User: The target is a DUF507 domain-containing protein from the Parcubacteria group.

Target sequence: MNSERTSLFLMANLASEVSRVLDSRNAGDKKFEVESLERANRIIDDVGRLPDMQSRKREIETLSRAIREPDISAEYLRSYFDSFVNRLLA

Starting minibinder: MSEKERQLEEIFKLVRAAKKDVEKKGKEGAPVEDSVDMELLAFAFERRLALFMSEEEAGEFVDDVSEEVEGKTLKEALEIIEERLEELEN

Co-folded model of the target and the binder:
């Protein structure tokens, strides 16, 4: 199994959880936001263990910090994740 | 429309959104090195560039621009980024 395909699947799952984080923030639902963040962080940990992510640890740390930033623009995160979803569907 | 044109269009949209966001947050004069937003945007640019150039070329472009914006404010950095993307487009 191609390591790139595995990381693309994990990044797509992460994008889904991050969407839930952003939606929960917009709705003011802090309990659901925290739960979604916890799931997102576990996926980030899994991504960070992948062989093809070992040279991109700064990217993974930046992503982890960004999803926890309360005023991060949804557009930045959406655009970042769209690049992975496009490759998975290709 | 070519993949290069499609991705550069998305990157330019993101730069314009970032300029508005920085202005709205009053952070035009903030240093680029402290911004998780700018770190995320750099990785988003790199991933999108890699859809139409090699990963090595994408990384070199982002590395070169990152060196150029060292010590700059967010406003200055976004203007430099926009100029380099315009040069890449042509």
């Amino acid at each position: 199994m191609n390591s790139e395909r595995t990381s693309l699947f994990l990044m797509a799952n992460l994008a889904s959880e991050v969407s839930r984080v952003l939606d929960s923030r917009n709705a003011g639902d802090k309990k659901f936001e925290v739960e979604s963040l916890e799931r997102a962080n576990r996926i980030i940990d899994d991504v960070g263990r992948l062989p093809d992510m070992q040279s991109r640890k700064r990217e993974i740390e930046t992503l982890s910090r960004a999803i926890r930033e309360p005023d991060i623009s949804a557009e930045y995160l959406r655009s970042y994740f769209d690049s992975f979803v496009n490759r998975l569907l290709a | 429309m070519s993949e290069k044109e499609r991705q550069l269009e998305e990157i330019f949209k993101l730069v314009r959104a970032a300029k508005k966001d920085v202005e709205k947050k009053g952070k035009e004069g903030a240093p680029v090195e402290d911004s998780v937003d700018m770190e995320l945007l750099a990785f988003a640019f790199e991933r999108r560039l890699a859809l139409f150039m090699s990963e090595e070329e994408a990384g070199e472009f982002v590395d070169d621009v990152s060196e150029e914006v060292e010590g700059k404010t967010l406003k200055e950095a976004l203007e430099i980024i926009e100029e380099r993307l315009e040069e890449l487009e042509n």

All structures and outcomes here are computed predictions, and none rests on a binding measurement.

What does L14->V do in the binder's first helix?

Reply: The modelled interaction gets weaker. Leucine lies against the target's E75, Y76 and S79, while valine reaches only S79. Being a carbon shorter probably costs it the nonpolar contact with the tyrosine. The starting design remains the template.

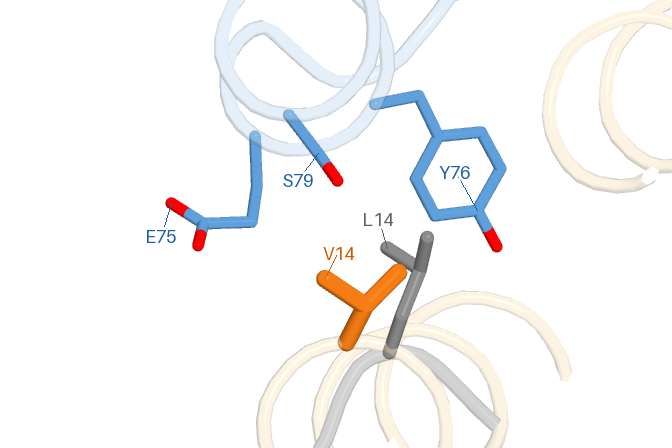
Binder swap L14->V beside target E75, Y76 and S79, with the old side chain gray, the new one orange and target residues blue. Each close-up shows one of several predicted models, with close polar atoms joined by dashes; a bond that most other predictions lack is treated as absent in the text.

User: And L14->A?

Reply: This also weakens the modelled interaction, so leucine stays. Alanine only grazes the target's S79, and the binder's D21 and L40 lose their contacts with target Y76. A methyl group seems too small to fill this space.

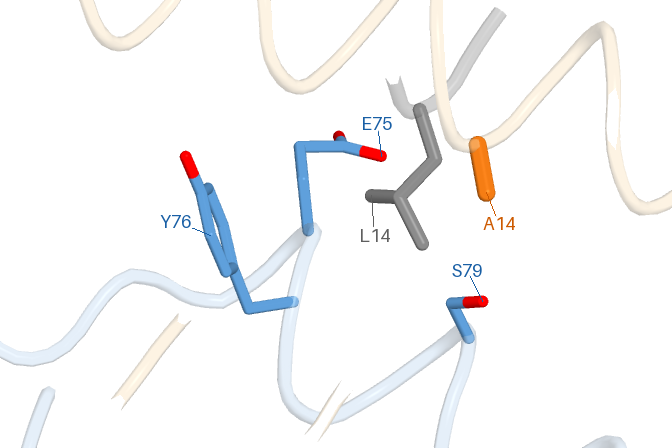
L14->A with target E75, Y76 and S79.

User: What about R48->K, in the second helix?

Reply: The modelled interaction gets stronger, and this mutant becomes the template. Like arginine, lysine hydrogen-bonds to both the backbone and side chain of the target's S79, but it also rests against that serine. Its slimmer tip may allow a closer fit.

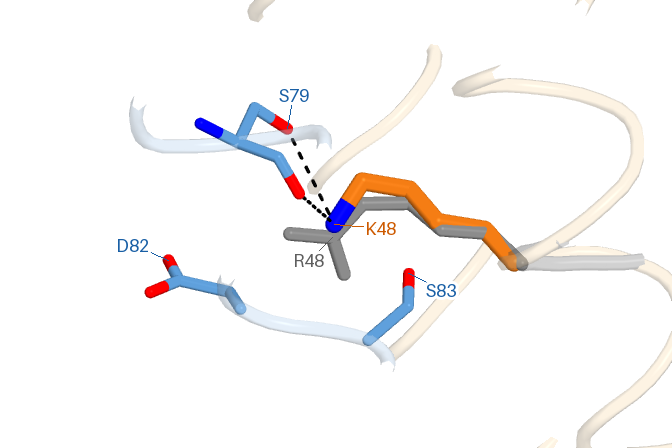
R48->K near target S79, D82 and S83.

User: Does the same swap work next door, as R47->K?

Reply: It makes the modelled interaction much weaker and is dropped. Lysine keeps arginine's salt bridge to target E59 and its contact with F84, and adds Y80 and S83. However, the binder's E46 loses its salt bridge to target R56, and binder K48 loses its bond to the backbone of target S79. Arginine's broad, flat tip may support an arrangement that charge alone cannot.

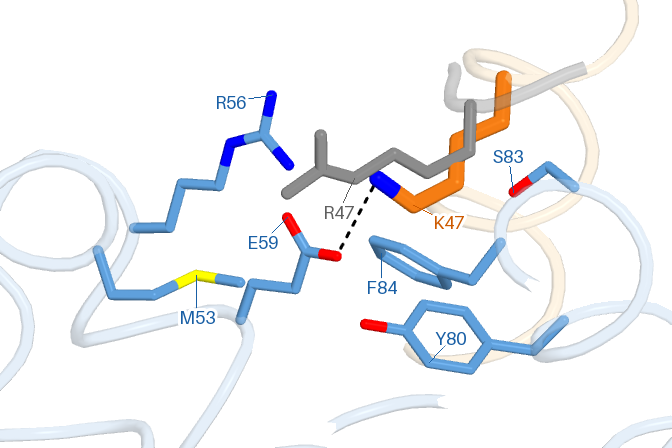
R47->K among target M53, R56, E59, Y80, S83 and F84.

User: What if the charge goes altogether, with R47->A?

Reply: Again the modelled interaction is far weaker. Alanine touches the target's S83 and R87 but gives up E59 and F84, and the bridge from binder E46 to target R56 also breaks. Removing a positive charge from beside R56 apparently cannot make up for those losses. The template keeps R47.

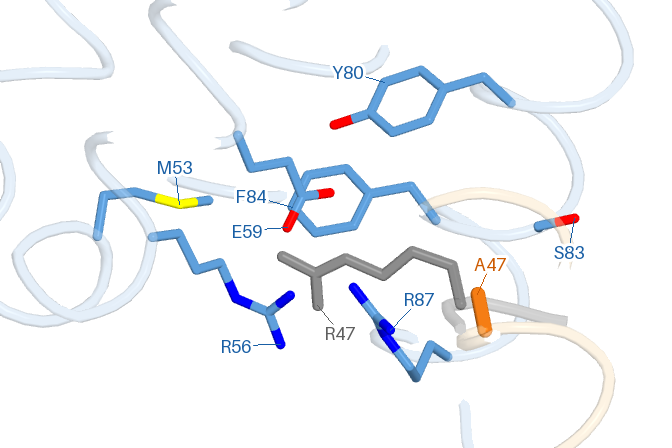
R47->A with target M53, R56, E59, Y80, S83, F84 and R87.

User: How does K13->F fare in the first helix?

Reply: The modelled interaction weakens, so the swap is left out. Lysine has no lasting contact with the target, and phenylalanine merely brushes its E75. An oily ring may be a poor neighbor for that acid, but the contacts give no clear explanation.

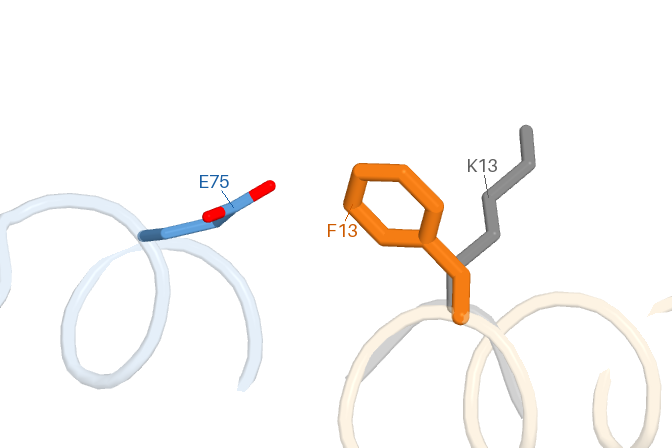
K13->F beside target E75.

User: What happens with F43->H in the second helix?

Reply: A weaker modelled interaction results, and F43 stays. Phenylalanine lies against the target's R58, E59, T62 and Y80. Histidine keeps all but R58, while the bridge from binder E46 to target R56 disappears. The smaller, more polar ring probably covers this patch less well.

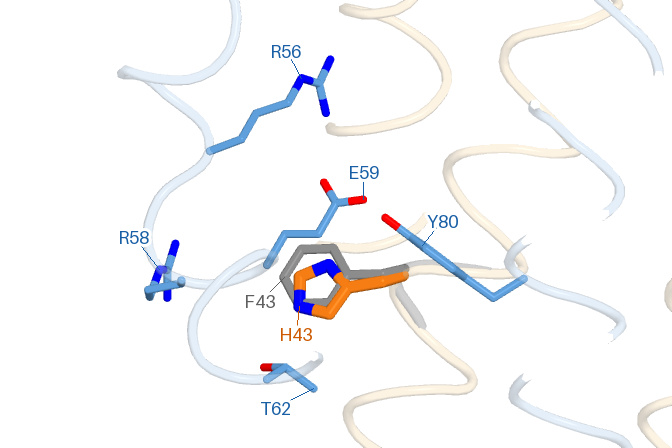
F43->H with target R56, R58, E59, T62 and Y80.

User: And F43->Q?

Reply: Here the modelled interaction gets much weaker, leaving the template unchanged. Glutamine touches only the target's E59, and binder D21 and K48 lose hydrogen bonds to target Y76 and S79. Together with histidine's milder loss, this suggests that the site favors a ring, preferably a nonpolar one.

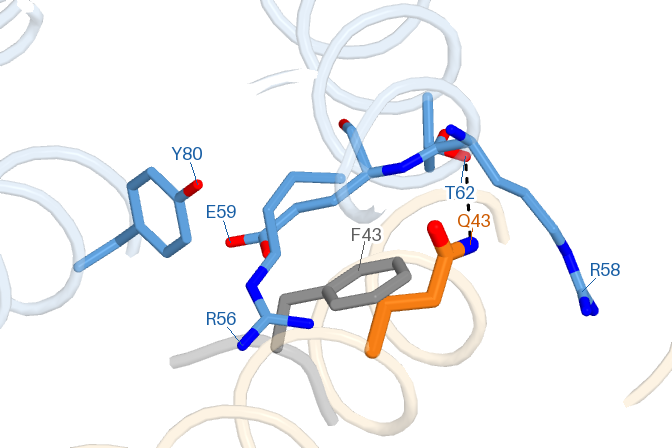
F43->Q with target R56, R58, E59, T62 and Y80.

User: What does E55->M do in the third helix?

Reply: It strengthens the modelled interaction and joins K48 in the template. Glutamate makes no consistent contact with the target, and methionine only skims its R56. So light a touch does not really explain the gain.

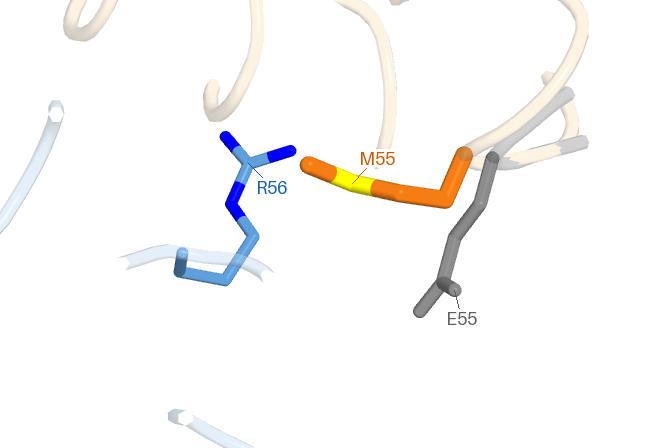
E55->M near target R56.

User: Back in the first helix, what about L14->S?

Reply: The modelled interaction becomes far weaker, and leucine is retained. In this template it leans on the target's Y76 and S79. Serine makes a hydrogen bond to S79 but leaves Y76, and the new bond seems a poor trade for leucine's nonpolar bulk.

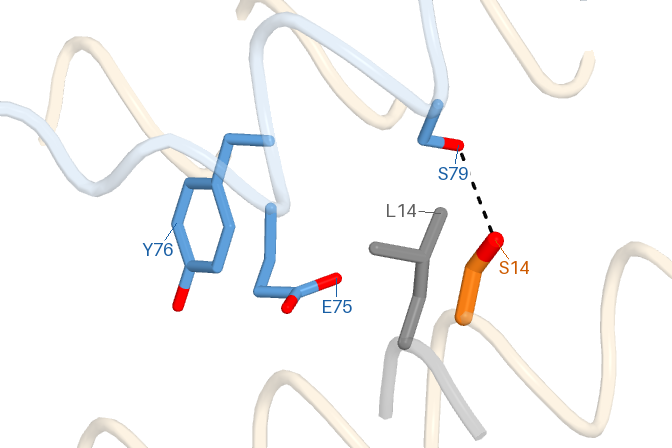
L14->S with target E75, Y76 and S79.

User: How about V36->L in the second helix?

Reply: With this swap the modelled interaction gets stronger, so L36 enters the template. Valine touches the target's R65 and A66. Leucine keeps R65 and trades A66 for E69 and I72 in the adjoining loop, while binder D37 gains a hydrogen bond to the backbone of target S73. The longer nonpolar reach plausibly outweighs the bonds that binder D21 and K25 lose to target Y76 and D71.

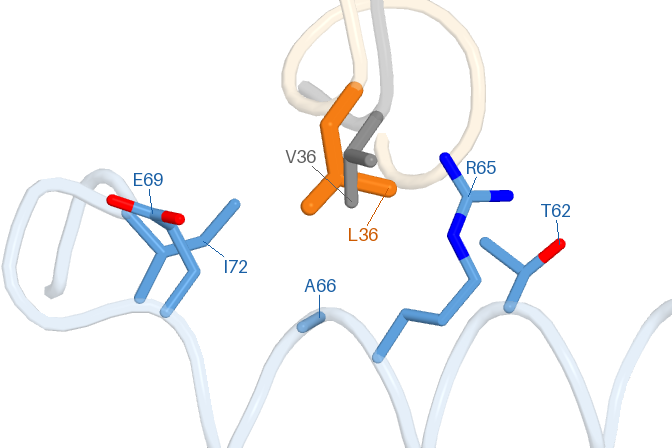
V36->L among target T62, R65, A66, E69 and I72.

User: What comes of K48->T?

Reply: A much weaker modelled interaction, so K48 stays. Threonine loses lysine's bonds to target S79 and finds no stable partner, probably because it is too short. Farther off, binder L36 and L40 part from target I72 as binder A17 settles against target E75 and Y76, suggesting that the whole binder shifts.

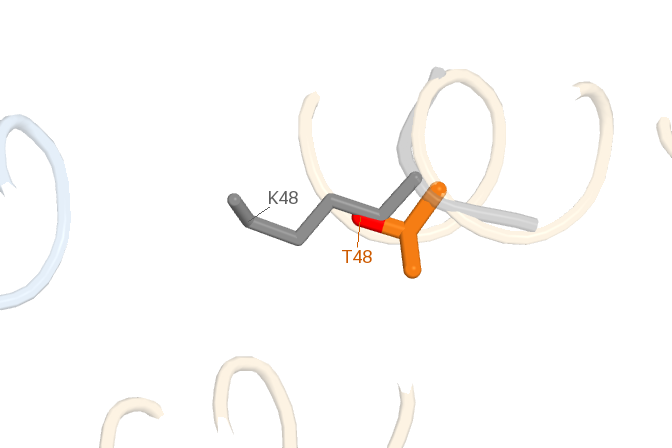
K48->T, with the old binder laid onto the new pose and no target residue close enough to be drawn.

User: And L40->N, in the same helix?

Reply: The modelled interaction weakens sharply, and the swap is discarded. Leucine nestles among the target's I72, Y76, L77 and Y80, whereas asparagine retains only L77. A polar amide is likely a poor match for this hydrophobic cluster.

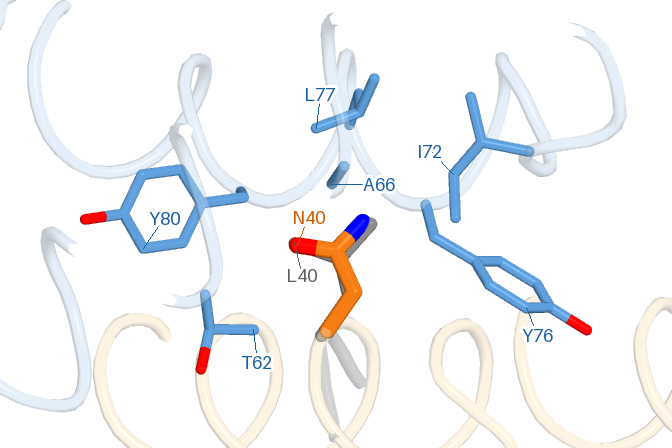
L40->N with target T62, A66, I72, Y76, L77 and Y80.

User: What does R47->K do now that the template carries L36 and M55?

Reply: It still leaves the modelled interaction much weaker, so arginine remains. Lysine again holds the target's E59 and F84 and adds Y80. The bridge from binder E46 to target R56 vanishes, as it does in every mutant at position 47. Arginine may help hold that pair in place, though this alone may not account for so large a drop.

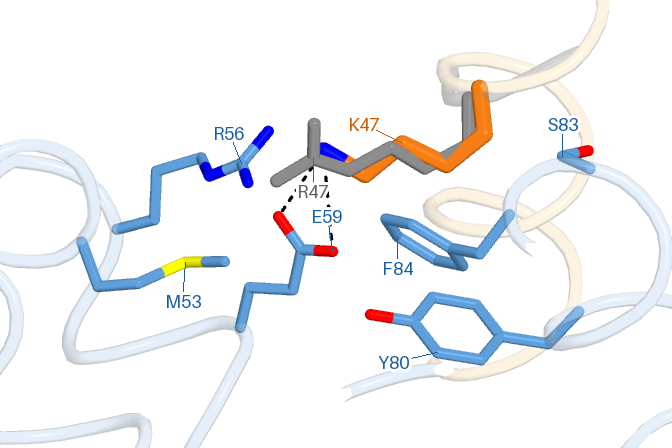
R47->K in the current template, with target M53, R56, E59, Y80, S83 and F84.

User: What about a larger side chain in the first helix, L14->F?

Reply: The modelled interaction gets far weaker, and the template keeps leucine. Phenylalanine touches the same target residues, Y76 and S79, and binder D21, K25 and D37 even gain hydrogen bonds to target S73. These contacts do not explain the loss, although the rigid ring may nudge the helix into a poorer fit.

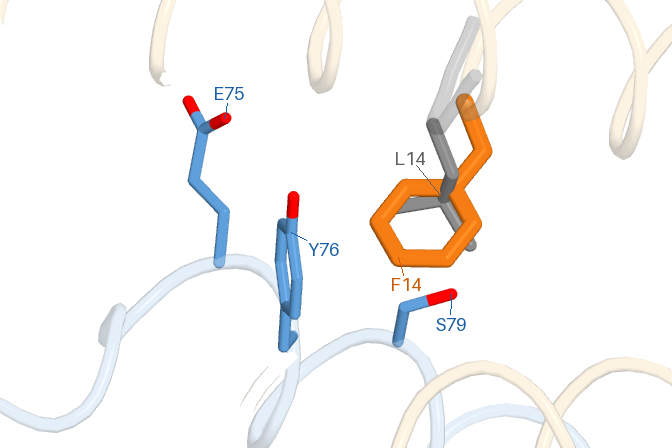
L14->F with target E75, Y76 and S79.

User: And A17->V, one turn along?

Reply: The modelled interaction is about the same, so the swap is not carried forward. Alanine grazes the target's E75 and Y76, and valine sits more firmly on E75. Binder D21 and K25 regain their hydrogen bonds to the target while D37 and K48 lose bonds to its backbone, changes that may cancel.

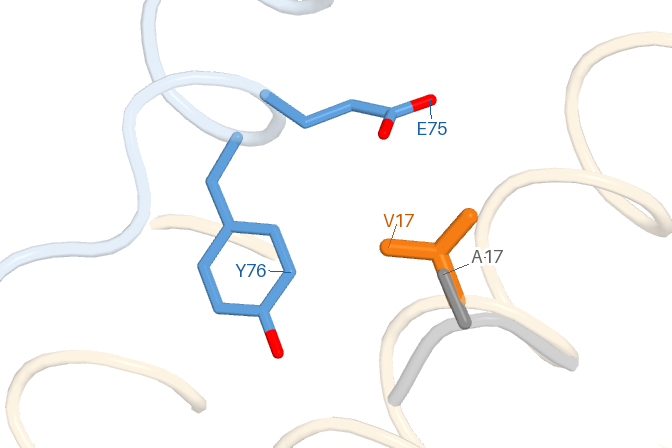
A17->V beside target E75 and Y76.

User: How does A17->Y compare?

Reply: It too leaves the modelled interaction essentially unchanged, and alanine stays. Tyrosine lies against the target's E75 and Y76 and hydrogen-bonds to S73, but binder K48 loses its bonds to target S79. There seems to be room for a large side chain here, with no net benefit.

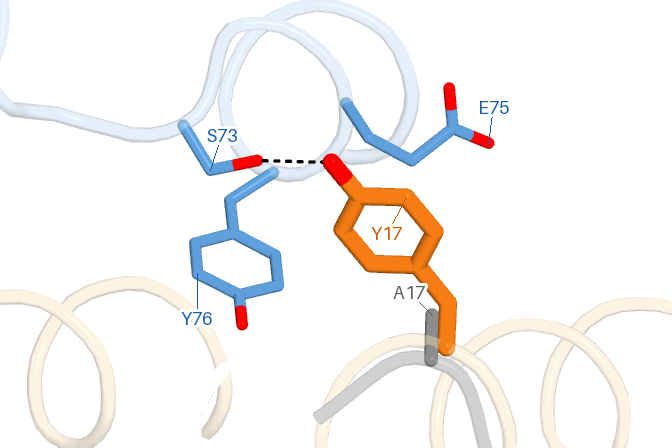
A17->Y with target S73, E75 and Y76.

User: What does M55->L do in the third helix?

Reply: The modelled interaction holds about level, so methionine is kept. Leucine skims the target's R56 just as methionine does. The earlier gain may therefore come from replacing glutamate with something nonpolar, whatever its exact shape.

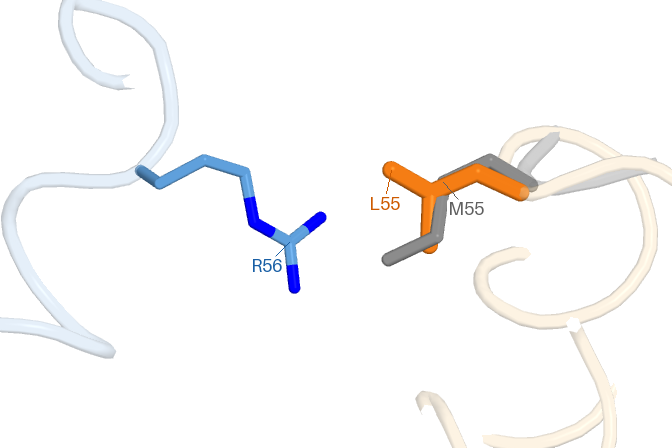
M55->L near target R56.

User: Which design comes out best overall?

Reply: The one with V36->L + R48->K + E55->M. Its modelled interaction is much stronger than the starting design's, and its interface is predicted with confidence.

Its sequence is: MSEKERQLEEIFKLVRAAKKDVEKKGKEGAPVEDSLDMELLAFAFERKLALFMSMEEAGEFVDDVSEEVEGKTLKEALEIIEERLEELEN

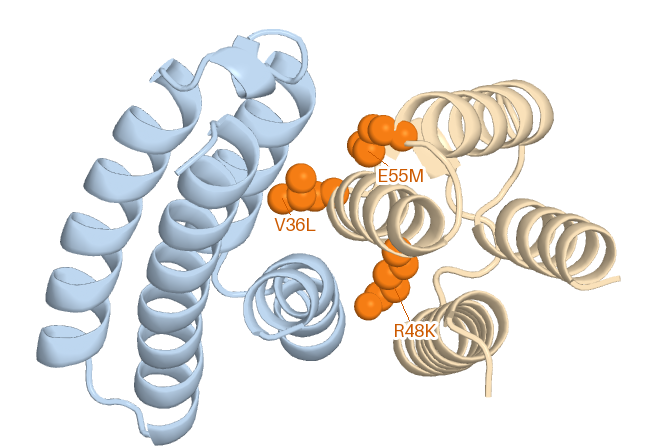
The whole final complex, with the target pale blue, the binder pale orange and the side chains that differ from the start as orange spheres.

User: So what does this target want from a binder?

Reply: The predictions favor a nonpolar core carried mainly by the binder's second helix. L40 fills the cluster formed by target I72, Y76, L77 and Y80, binder F43 lays a ring across target R58, E59, T62 and Y80, and binder L36 reaches toward target E69 and I72. From the first helix, L14 fits against target Y76 and S79 better than any smaller or larger residue tried.

Around that core, they favor particular long, charged side chains: arginine at binder position 47 for target E59 and F84, and lysine at 48 for target S79. Binder E39 and E46 pair with target R65 and R56, though neither is varied. At the edge, binder position 55 does well with methionine or leucine, and 17 tolerates a range of sizes.

The predictions argue against polar replacements at binder positions 14, 40 and 43, short side chains at 47 and 48, and phenylalanine at 13 or 14. They also warn against treating arginine and lysine as interchangeable, since the swap that helps at 48 costs heavily at 47.